The site on this bacterial GCN5-related N-acetyltransferase posed a problem of mixed chemistry. Positively charged lysines and arginines lay close to a helix rich in aromatic rings and to a glycine-rich loop that offered mostly backbone. A binder had to cover nonpolar surface without leaving the neighbouring charges and polar groups short of partners.

Target sequence: MKMPPEPSKTRKKFSVHLLAQGDVKVFQELAHEVWPITYKDVLSKDQISYMLEMMYSKEALRQQQQDGCDLYLLQADKHSIGFLSLQHNKDNSGKTKVQKIYVLTEYQGTGAGRFLMNFAIEEAKKQGAAAVFLNVNRYNKALYFYEHFGFKNMFSEDNDIGKGYFMEDYVMEMPITSA

Starting design, a helical minibinder of 67 residues: QKNDLSKEEIRRLLYDFMGDDDDELSREAREETLEYALKVKKEMPPSMSLEEREKIYRDIFQGFKEI

Backbone model:
């Protein structure tokens, strides 16, 4: 009798892949999957729909790439399970912004987000950035995760995103230590 | 009476949020999360109620889970 396989000793092999200009379909699909779940208790359904169109339409994503955003997919076992957008040195800031960082719900809690954030920090180091920063909604529990990484809440920001909607964020920043 | 969770109680709560998968990355994620929660535990004001402390542990674990 074959014994049942042990609980997986499979090391989840995460990989991160930079997207070519205009290759944004999977990125968009993942956003439409994750956003309604992530923000259901924070934003109205109408605001979620508006922001998905505003920031994640194919046209919007292509424009973000043209404006200097590097778009990435996170994969596990050849499945696309998350995405990342980084923007380096905008307006000669010397900083890298994590514009987008998300993992599909069923892959949360597996170390995928930590892997993706570590990738972002390493990319910022390669660019010589003095710091990494991001916006996080004031009511998003992920702020604890960012604090753990060494991000500090620098200030609050209310962003008018049109149609009477605002994003109520903290701007969090982590300095990059030079060797 | 009781004004905080023990380390063992915090560990049990962590497993409720993040599961007990035995792969290397899952173990590293849980250990990292536990270390942070224990650091926050040391920094909590002595006057903080048990309910407030439990909420903070749960919020930490939810936030780490969601990433």
């Amino acid at each position: 009798m074959k014994m049942p396989p042990e609980p997986s000793k499979t090391r989840k092999k995460f990989s991160v892949h930079l997207l070519a200009q205009g290759d944004v379909k999977v990125f968009q699909e993942l956003a439409h999957e994750v956003w309604p779940i992530t923000y259901k208790d924070v934003l109205s359904k109408d605001q979620i729909s508006y922001m998905l169109e505003m920031m994640y339409s194919k046209e919007a994503l292509r424009q973000q790439q043209q404006d200097g955003c590097d778009l990435y997919l996170l994969q596990a076992d050849k499945h696309s399970i998350g995405f990342l957008s980084l923007q380096h040195n905008k307006d000669n800031s010397g900083k890298t912004k994590v514009q987008k960082i998300y993992v599909l719900t069923e892959y949360q809690g597996t170390g995928a987000g930590r892997f993706l954030m570590n990738f972002a920090i390493e990319e910022a180091k390669k660019q010589g950035a003095a710091a990494v920063f991001l916006n996080v909604n004031r009511y998003n529990k992920a702020l604890y995760f960012y604090e753990h990484f060494g991000f500090k809440n620098m200030f609050s920001e209310d962003n008018d995103i049109g149609k009477g909607y605002f994003m109520e964020d903290y701007v969090m920043e982590m300095p990059i230590t030079s060797a | 009476q009781k004004n905080d969770l023990s380390k063992e109680e915090i560990r049990r709560l962590l497993y409720d949020f993040m599961g007990d998968d035995d792969d290397e990355l899952s173990r590293e994620a849980r250990e990292e999360t536990l270390e942070y929660a224990l650091k926050v535990k040391k920094e909590m004001p002595p006057s903080m109620s048990l309910e407030e402390r439990e909420k903070i542990y749960r919020d930490i674990f939810q936030g780490f889970k969601e990433i």

All structures were computed, as was every judgment that a mutation strengthened, weakened or preserved binding; nothing was measured. In the starting model, the binder's second helix ran past target Phe14, Arg114 and His148, while its third helix and tail met the target's Gln108 and Gly109 and the helix from Lys141 to His148. Each candidate was made from, and compared with, the best design so far, called the working design.

## Candidate 1: S26N

Ser26, on the binder's second helix, only grazed target Lys12 and Thr110. With asparagine in its place, the candidate was level with the working design by the score and was not kept. Asn26 brushed target Gly109 and Thr110, so one marginal polar contact had apparently replaced another.

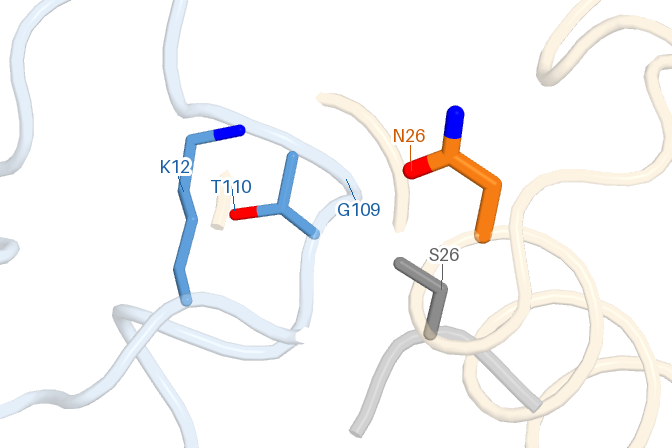
S26N is shown with the old side chain in gray, the new one in orange, and target Lys12, Gly109 and Thr110 in blue. The close-ups each come from a single predicted structure, whose polar contacts are dashed; the text counts only contacts that most of the models share.

## Candidate 2: L25F

This mutation enlarged binder Leu25, which rested against target Phe14 from the second helix. The score was essentially unchanged, and leucine stayed. Phe25 reached target Phe115 as well as Phe14, and binder Asp23 settled against target Lys12. Extra nonpolar contact seemed to be worth little at this end of the site.

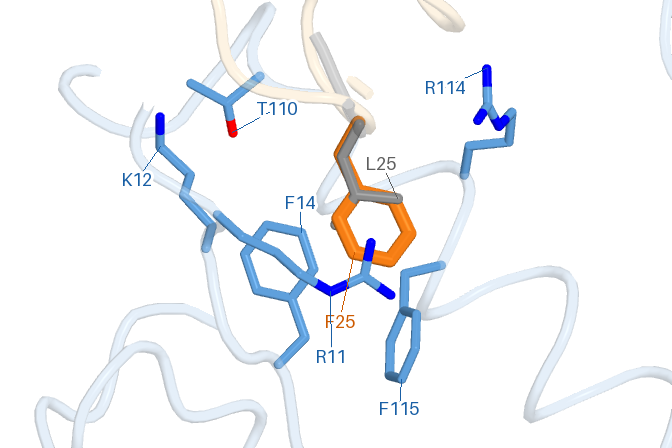
L25F is shown among target Arg11, Lys12, Phe14 and Phe115.

## Candidate 3: Y36F

Binder Tyr36, further along the second helix, lay against target His148. Removing its hydroxyl gave a comparable score, and the working design was left alone. Phe36 still met His148 and also touched target Tyr144, suggesting that the hydroxyl was dispensable.

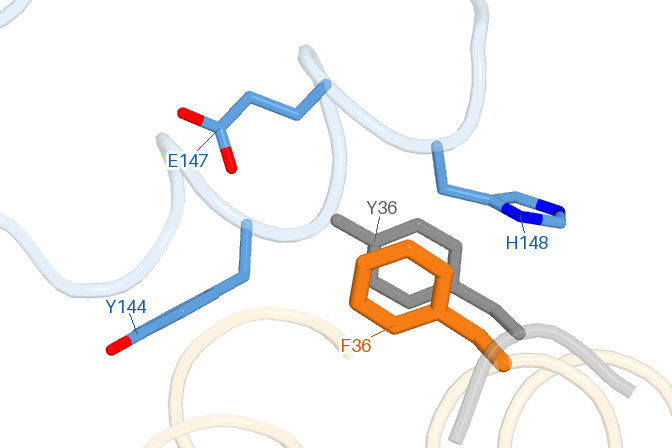
Y36F is shown beside target Tyr144, Glu147 and His148.

## Candidate 4: K65R

Lys65, on the binder's third helix, formed a backbone-to-backbone hydrogen bond with target Gly109. Arginine proved about equivalent by the score and was not adopted. It retained that bond and added contact with target Gln108. A swap that preserved both the positive charge and the main-chain interaction probably changed little that mattered.

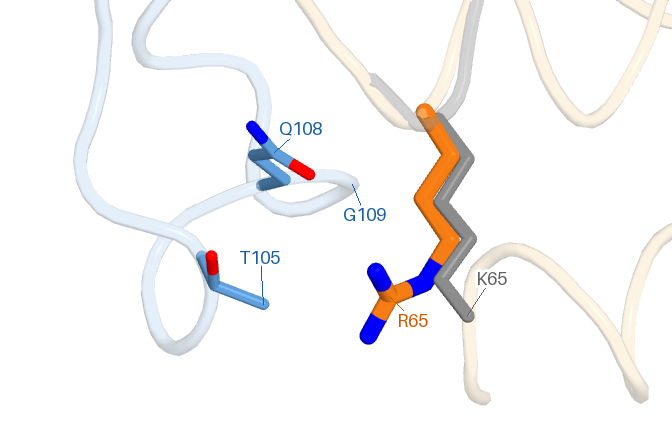
K65R is shown near target Thr105, Gln108 and Gly109.

## Candidate 5: K65E

Here the charge of binder Lys65, the backbone partner of target Gly109, was reversed. The candidate was inferior by the score and was dropped. It could not be placed reliably on the target. Since lysine and arginine both served, a negative charge may have been unwelcome, perhaps because it opposed the helix dipole near the C-terminus. The backbone contact alone did not explain the result.

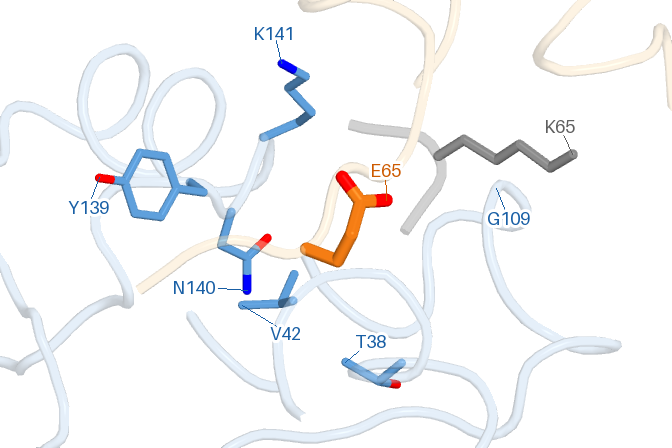
K65E is laid onto the earlier design's pose, with target Gly109, Tyr139, Asn140 and Lys141 among the residues drawn.

## Candidate 6: G63W

Tryptophan replaced Gly63 of the binder's third helix, which made only glancing contact with target Lys141, Ala142 and Phe145. By the score this was inferior, so glycine remained. No dependable binding geometry emerged. The helices probably approached too closely here to admit an indole ring, although smaller side chains went untested.

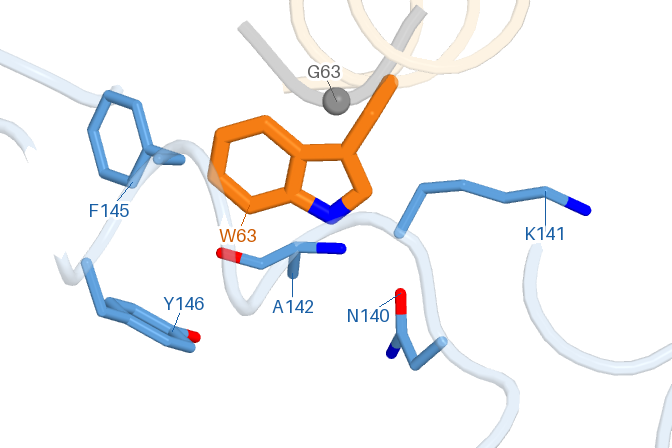
G63W is shown with target Lys141, Ala142, Phe145 and Tyr146.

## Candidate 7: E28R and D59A

Two binder carboxylates were changed together. Glu28, on the second helix, had a salt bridge to target Arg114; Asp59, on the third, had one to target Lys141 and also leaned on Tyr144. The pair scored as inferior and was discarded, and its position on the target was uncertain. Removing two acids and adding a cation plausibly spoiled the match to a basic surface, but neither mutation could be blamed individually.

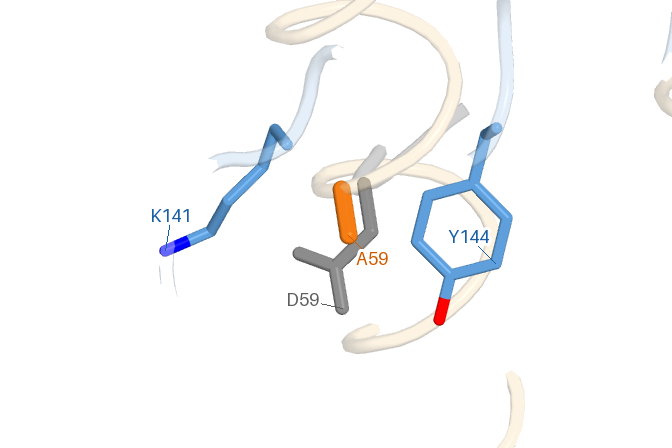
D59A is shown beside target Lys141 and Tyr144.

## Candidate 8: D59E and F64Y

Both mutations fell on the binder's third helix. Asp59 paired with target Lys141 and touched Tyr144, while Phe64 sat among target Tyr144, Phe145 and His148. The result was inferior by the score, and neither was kept. The model gave no trustworthy arrangement of the complex. A longer acid may have fitted poorly, or the new hydroxyl may have been buried without a partner; this candidate could not distinguish the two.

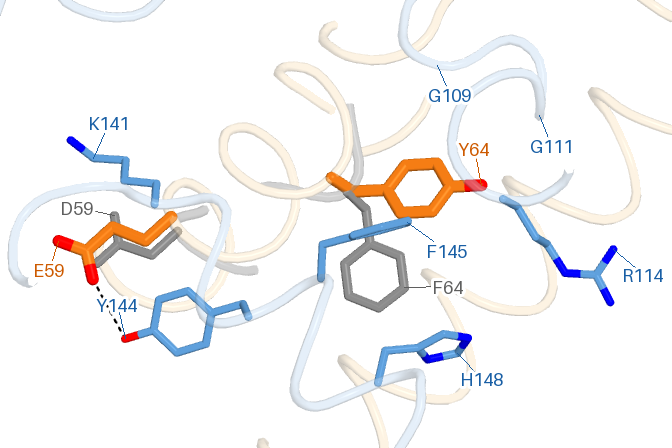
F64Y and D59E are shown with target Lys141, Tyr144, Phe145 and His148.

## Candidate 9: Y36T

Binder Tyr36, whose ring met target His148, was shortened to threonine. The score marked the candidate as inferior, and tyrosine stayed. New contacts could not be assigned with confidence. Because phenylalanine had been tolerated, loss of the ring was the likely cause, perhaps compounded by the poor helix propensity of a β-branched residue.

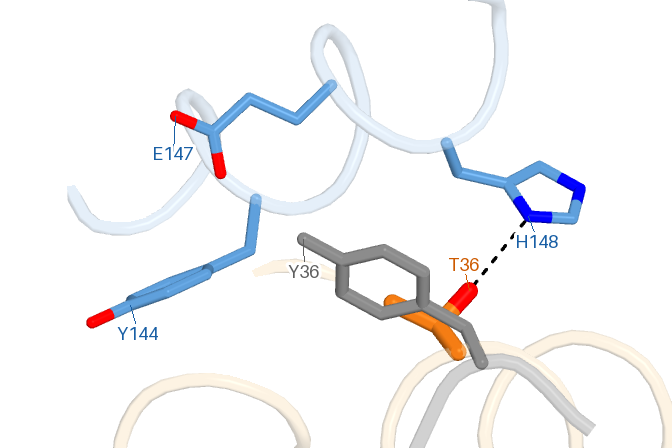
Y36T is shown near target Tyr144, Glu147 and His148.

## Candidate 10: A29Y

Ala29, on the binder's second helix, scarcely reached target Gly111 and Arg114. Tyrosine there was far superior by the score, and this candidate became the working design.

Tyr29 lay across target Gly109, Thr110 and Gly111 and also contacted Arg114 and Phe145. Glycines leave their backbone accessible to a flat ring, so tyrosine probably filled a space that a methyl group had left open. The gain came despite the loss of the salt bridge from binder Glu28 to target Arg114, and of the packing of binder Ile67 against target Gly113 and Ala142.

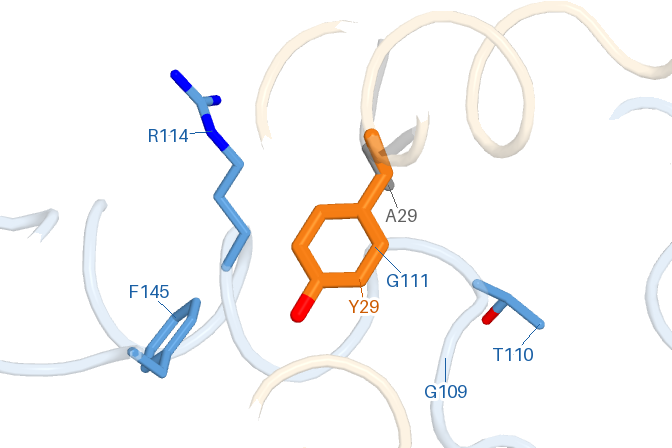
A29Y is shown with target Gly109, Thr110, Gly111, Arg114 and Phe145.

## Candidate 11: D23T and E32G

In the new working design, binder loop residue Asp23 touched target Ser8. Glu32, on the second helix, formed a salt bridge with target Arg114 and a hydrogen bond with His148. Mutating both gave an inferior score, and the candidate was set aside.

Thr23 had no consistent target contact, and Gly32 only skimmed His148. Binder Glu28 regained its bridge to Arg114, while binder Met18 left target Gly109. Trading the polar interactions of Glu32 for a helix-weakening glycine seemed the likelier cause, though it was not tested alone.

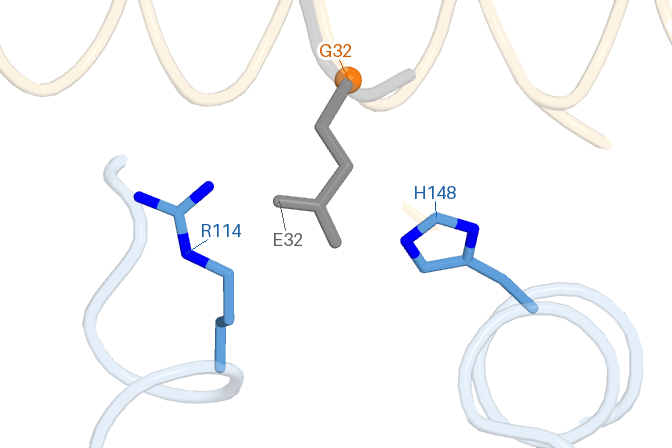
E32G is shown beside target Arg114 and His148.

## Candidate 12: D59M and I60W

These neighbours on the binder's third helix both contacted target Tyr144, and Asp59 also paired with target Lys141. The double mutant was far inferior by the score and was not carried forward. No reliable placement was found for it. Methionine could not supply the salt bridge, and tryptophan may have crowded Tyr144; either or both could have been responsible.

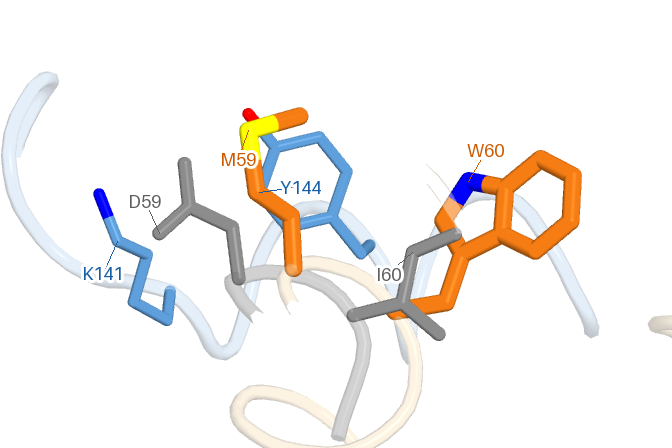
D59M and I60W are shown with target Lys141 and Tyr144.

## Candidate 13: E24D and Y29W

On the binder's second helix, Glu24 made a salt bridge to target Arg11, and Tyr29 covered target Gly109 through Gly111, Arg114 and Phe145. Shortening the first and enlarging the second left the candidate inferior by a wide margin, so both residues stayed as they were.

Asp24 lost the bridge and only brushed target Lys9 and Arg11. Trp29 kept most of the tyrosine's neighbours but exchanged target Thr110 for His148, and binder Tyr36 picked up target Tyr144. Binder Ile67 regained packing against target Gly113 and Ala142 but lost a backbone hydrogen bond that it made to Gly113 in the working design. The shorter acid probably lacked reach, and the larger ring may have shifted the binder, but their shares were unresolved.

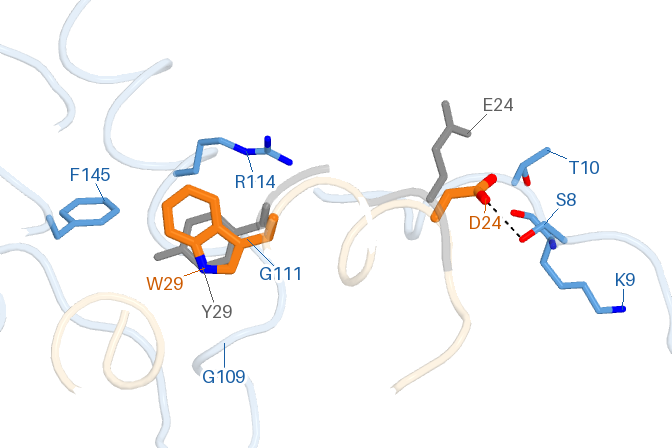
Y29W and E24D are shown with target Lys9, Gly109, Gly111, Arg114 and Phe145.

## Candidate 14: Y36M

Methionine offered a flexible nonpolar chain in place of binder Tyr36, the neighbour of target His148. It was far inferior by the score and was rejected. Met36 still touched His148, while binder Ile67 again traded its backbone bond to target Gly113 for packing against Gly113 and Ala142. The local contact did not explain so large a drop. Taken with the phenylalanine and threonine results, it suggested that position 36 needed an aromatic ring, possibly to keep the binder seated.

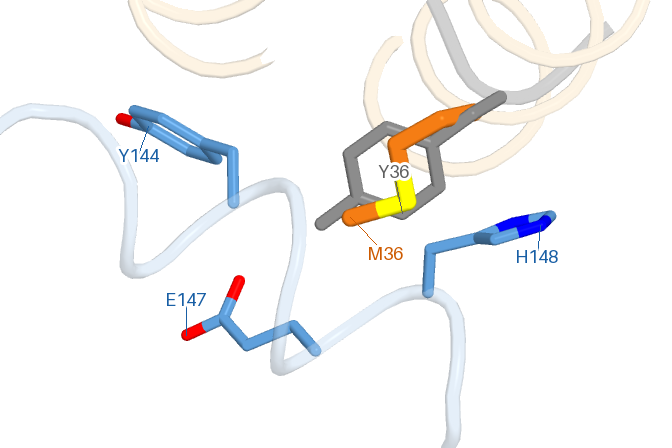
Y36M is shown alongside target Tyr144, Glu147 and His148.

## Candidate 15: I60E

This mutation put an acid at binder Ile60, which rested on target Tyr144 from the third helix. A markedly inferior score followed, and isoleucine was retained. The predicted complex was too uncertain to read. A carboxylate is costly to strip of water and was probably a poor substitute for hydrocarbon against an aromatic ring.

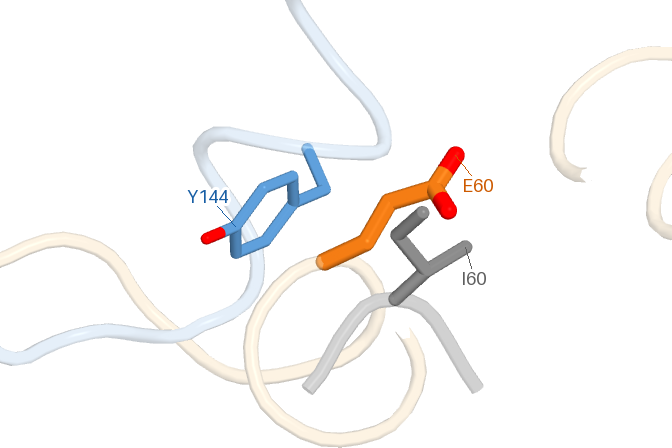
I60E is laid onto the earlier design's pose beside target Tyr144.

## Candidate 16: F64T

Binder Phe64, nestled against target Tyr144, Phe145 and His148, was replaced by threonine. The score put this candidate far below the working design, which was kept. Its binding mode could not be established. A small polar side chain presumably could not cover the aromatic patch as the phenyl ring had.

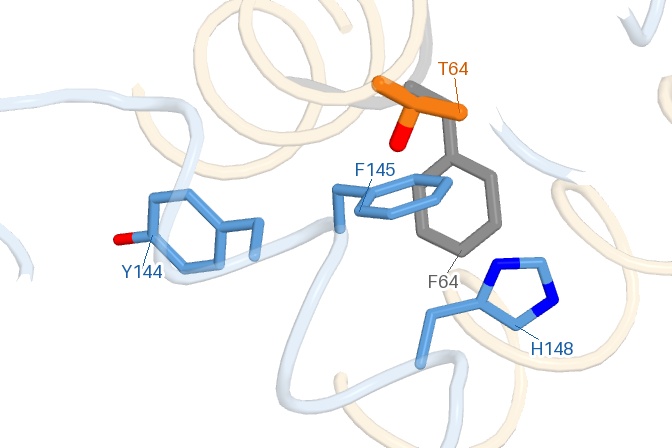
F64T is shown among target Tyr144, Phe145 and His148.

## Candidate 17: L25N and E66D

Leu25, on the binder's second helix, now lay against target Lys12 and Phe14. Glu66, on the third, hydrogen-bonded through its backbone to target Gln108. Together the mutations were superior by the score, and both entered the working design.

Asn25 stayed against Phe14, touched target Arg11, and formed hydrogen bonds to Arg11 and the backbone of Lys12. Asp66 preserved the Gln108 bond, and binder Ile67 gained contact with target Tyr146. The new hydrogen bonds were the most visible explanation, consistent with the earlier indifference to a larger hydrophobe at position 25, but a contribution from E66D could not be excluded.

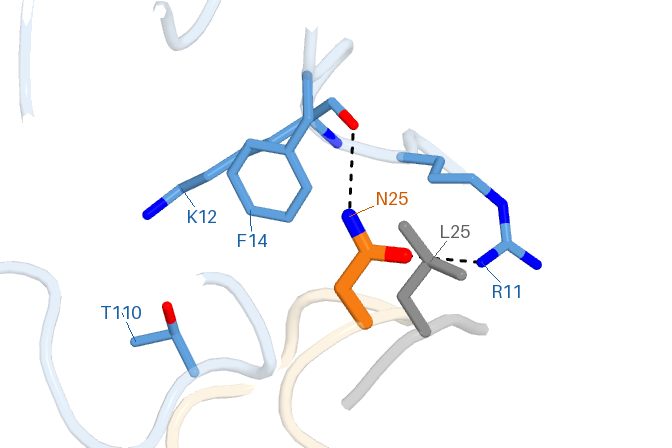
L25N is shown with target Arg11, Lys12, Phe14 and Thr110.

## Candidate 18: I67M

Ile67, the binder's C-terminal residue, contacted target Phe145 and Tyr146 and shared a backbone hydrogen bond with Gly113. Methionine came out superior by the score and was adopted. Met67 kept those interactions and also reached target Ile101 and Ala142. Its longer, unbranched chain probably extended further into this nonpolar recess without pulling the backbone away.

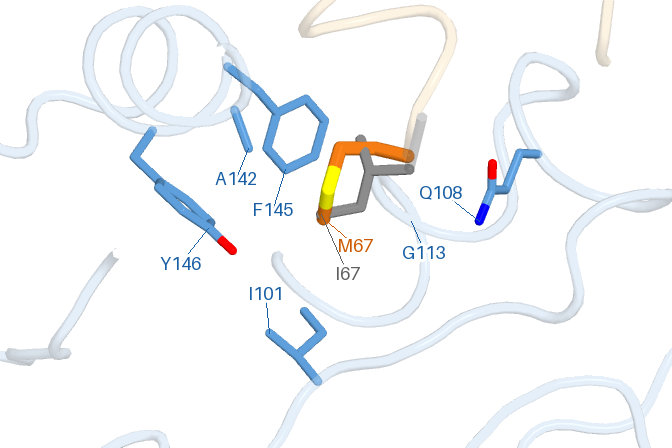
I67M is shown with target Ile101, Gly113, Ala142, Phe145 and Tyr146.

## The final design

Candidate 18 was the best overall, carrying L25N, A29Y, E66D and I67M. It was far superior to the start by the score, and its interface was predicted with confidence.

Final sequence: QKNDLSKEEIRRLLYDFMGDDDDENSREYREETLEYALKVKKEMPPSMSLEEREKIYRDIFQGFKDM

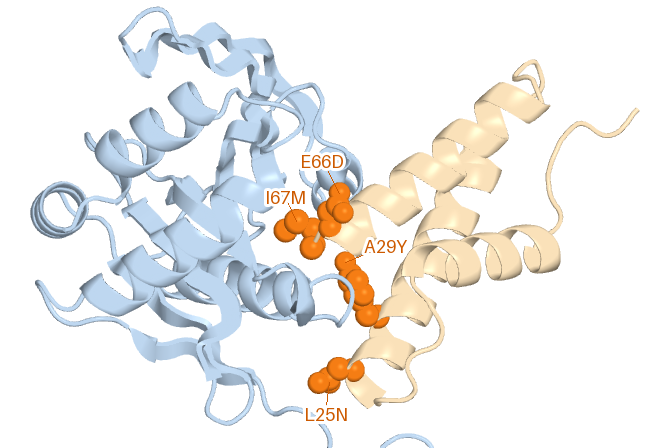
The whole final complex is shown with the target in pale blue, the binder in pale orange, and the side chains that differ from the start as orange spheres.

## What the predictions favored

At the centre of the interface, the predictions favored fitted aromatic and nonpolar side chains. Binder Tyr29, the source of the one large gain, covered the target's glycine-rich loop. Binder Ile60, Phe64 and a tyrosine or phenylalanine at position 36 lined target Tyr144, Phe145 and His148, while a flexible Met67 reached toward target Ile101.

Around that centre, the preferred design used acids and hydrogen-bonding groups. Binder Glu24 and Glu28 paired with target Arg11, and Asn25 bonded to target Arg11 and Lys12. Binder Glu32 engaged target Arg114 and His148, and Asp59 lay against target Lys141, though without its earlier salt bridge. Support for these choices came from paired mutations and was therefore less direct. The backbone of binder residues 65 to 67 also bonded to target Gly109, Gln108 and Gly113.

The predictions disfavored losing the ring at binder position 36 or 64, placing glutamate at 60 or 65, and putting tryptophan at 63. Tryptophan at 29 or 60 and removal of the interface acids also appeared only in inferior candidates, always alongside another mutation. Added size was favored where it appeared to fill open space and leave the backbone hydrogen bonds intact.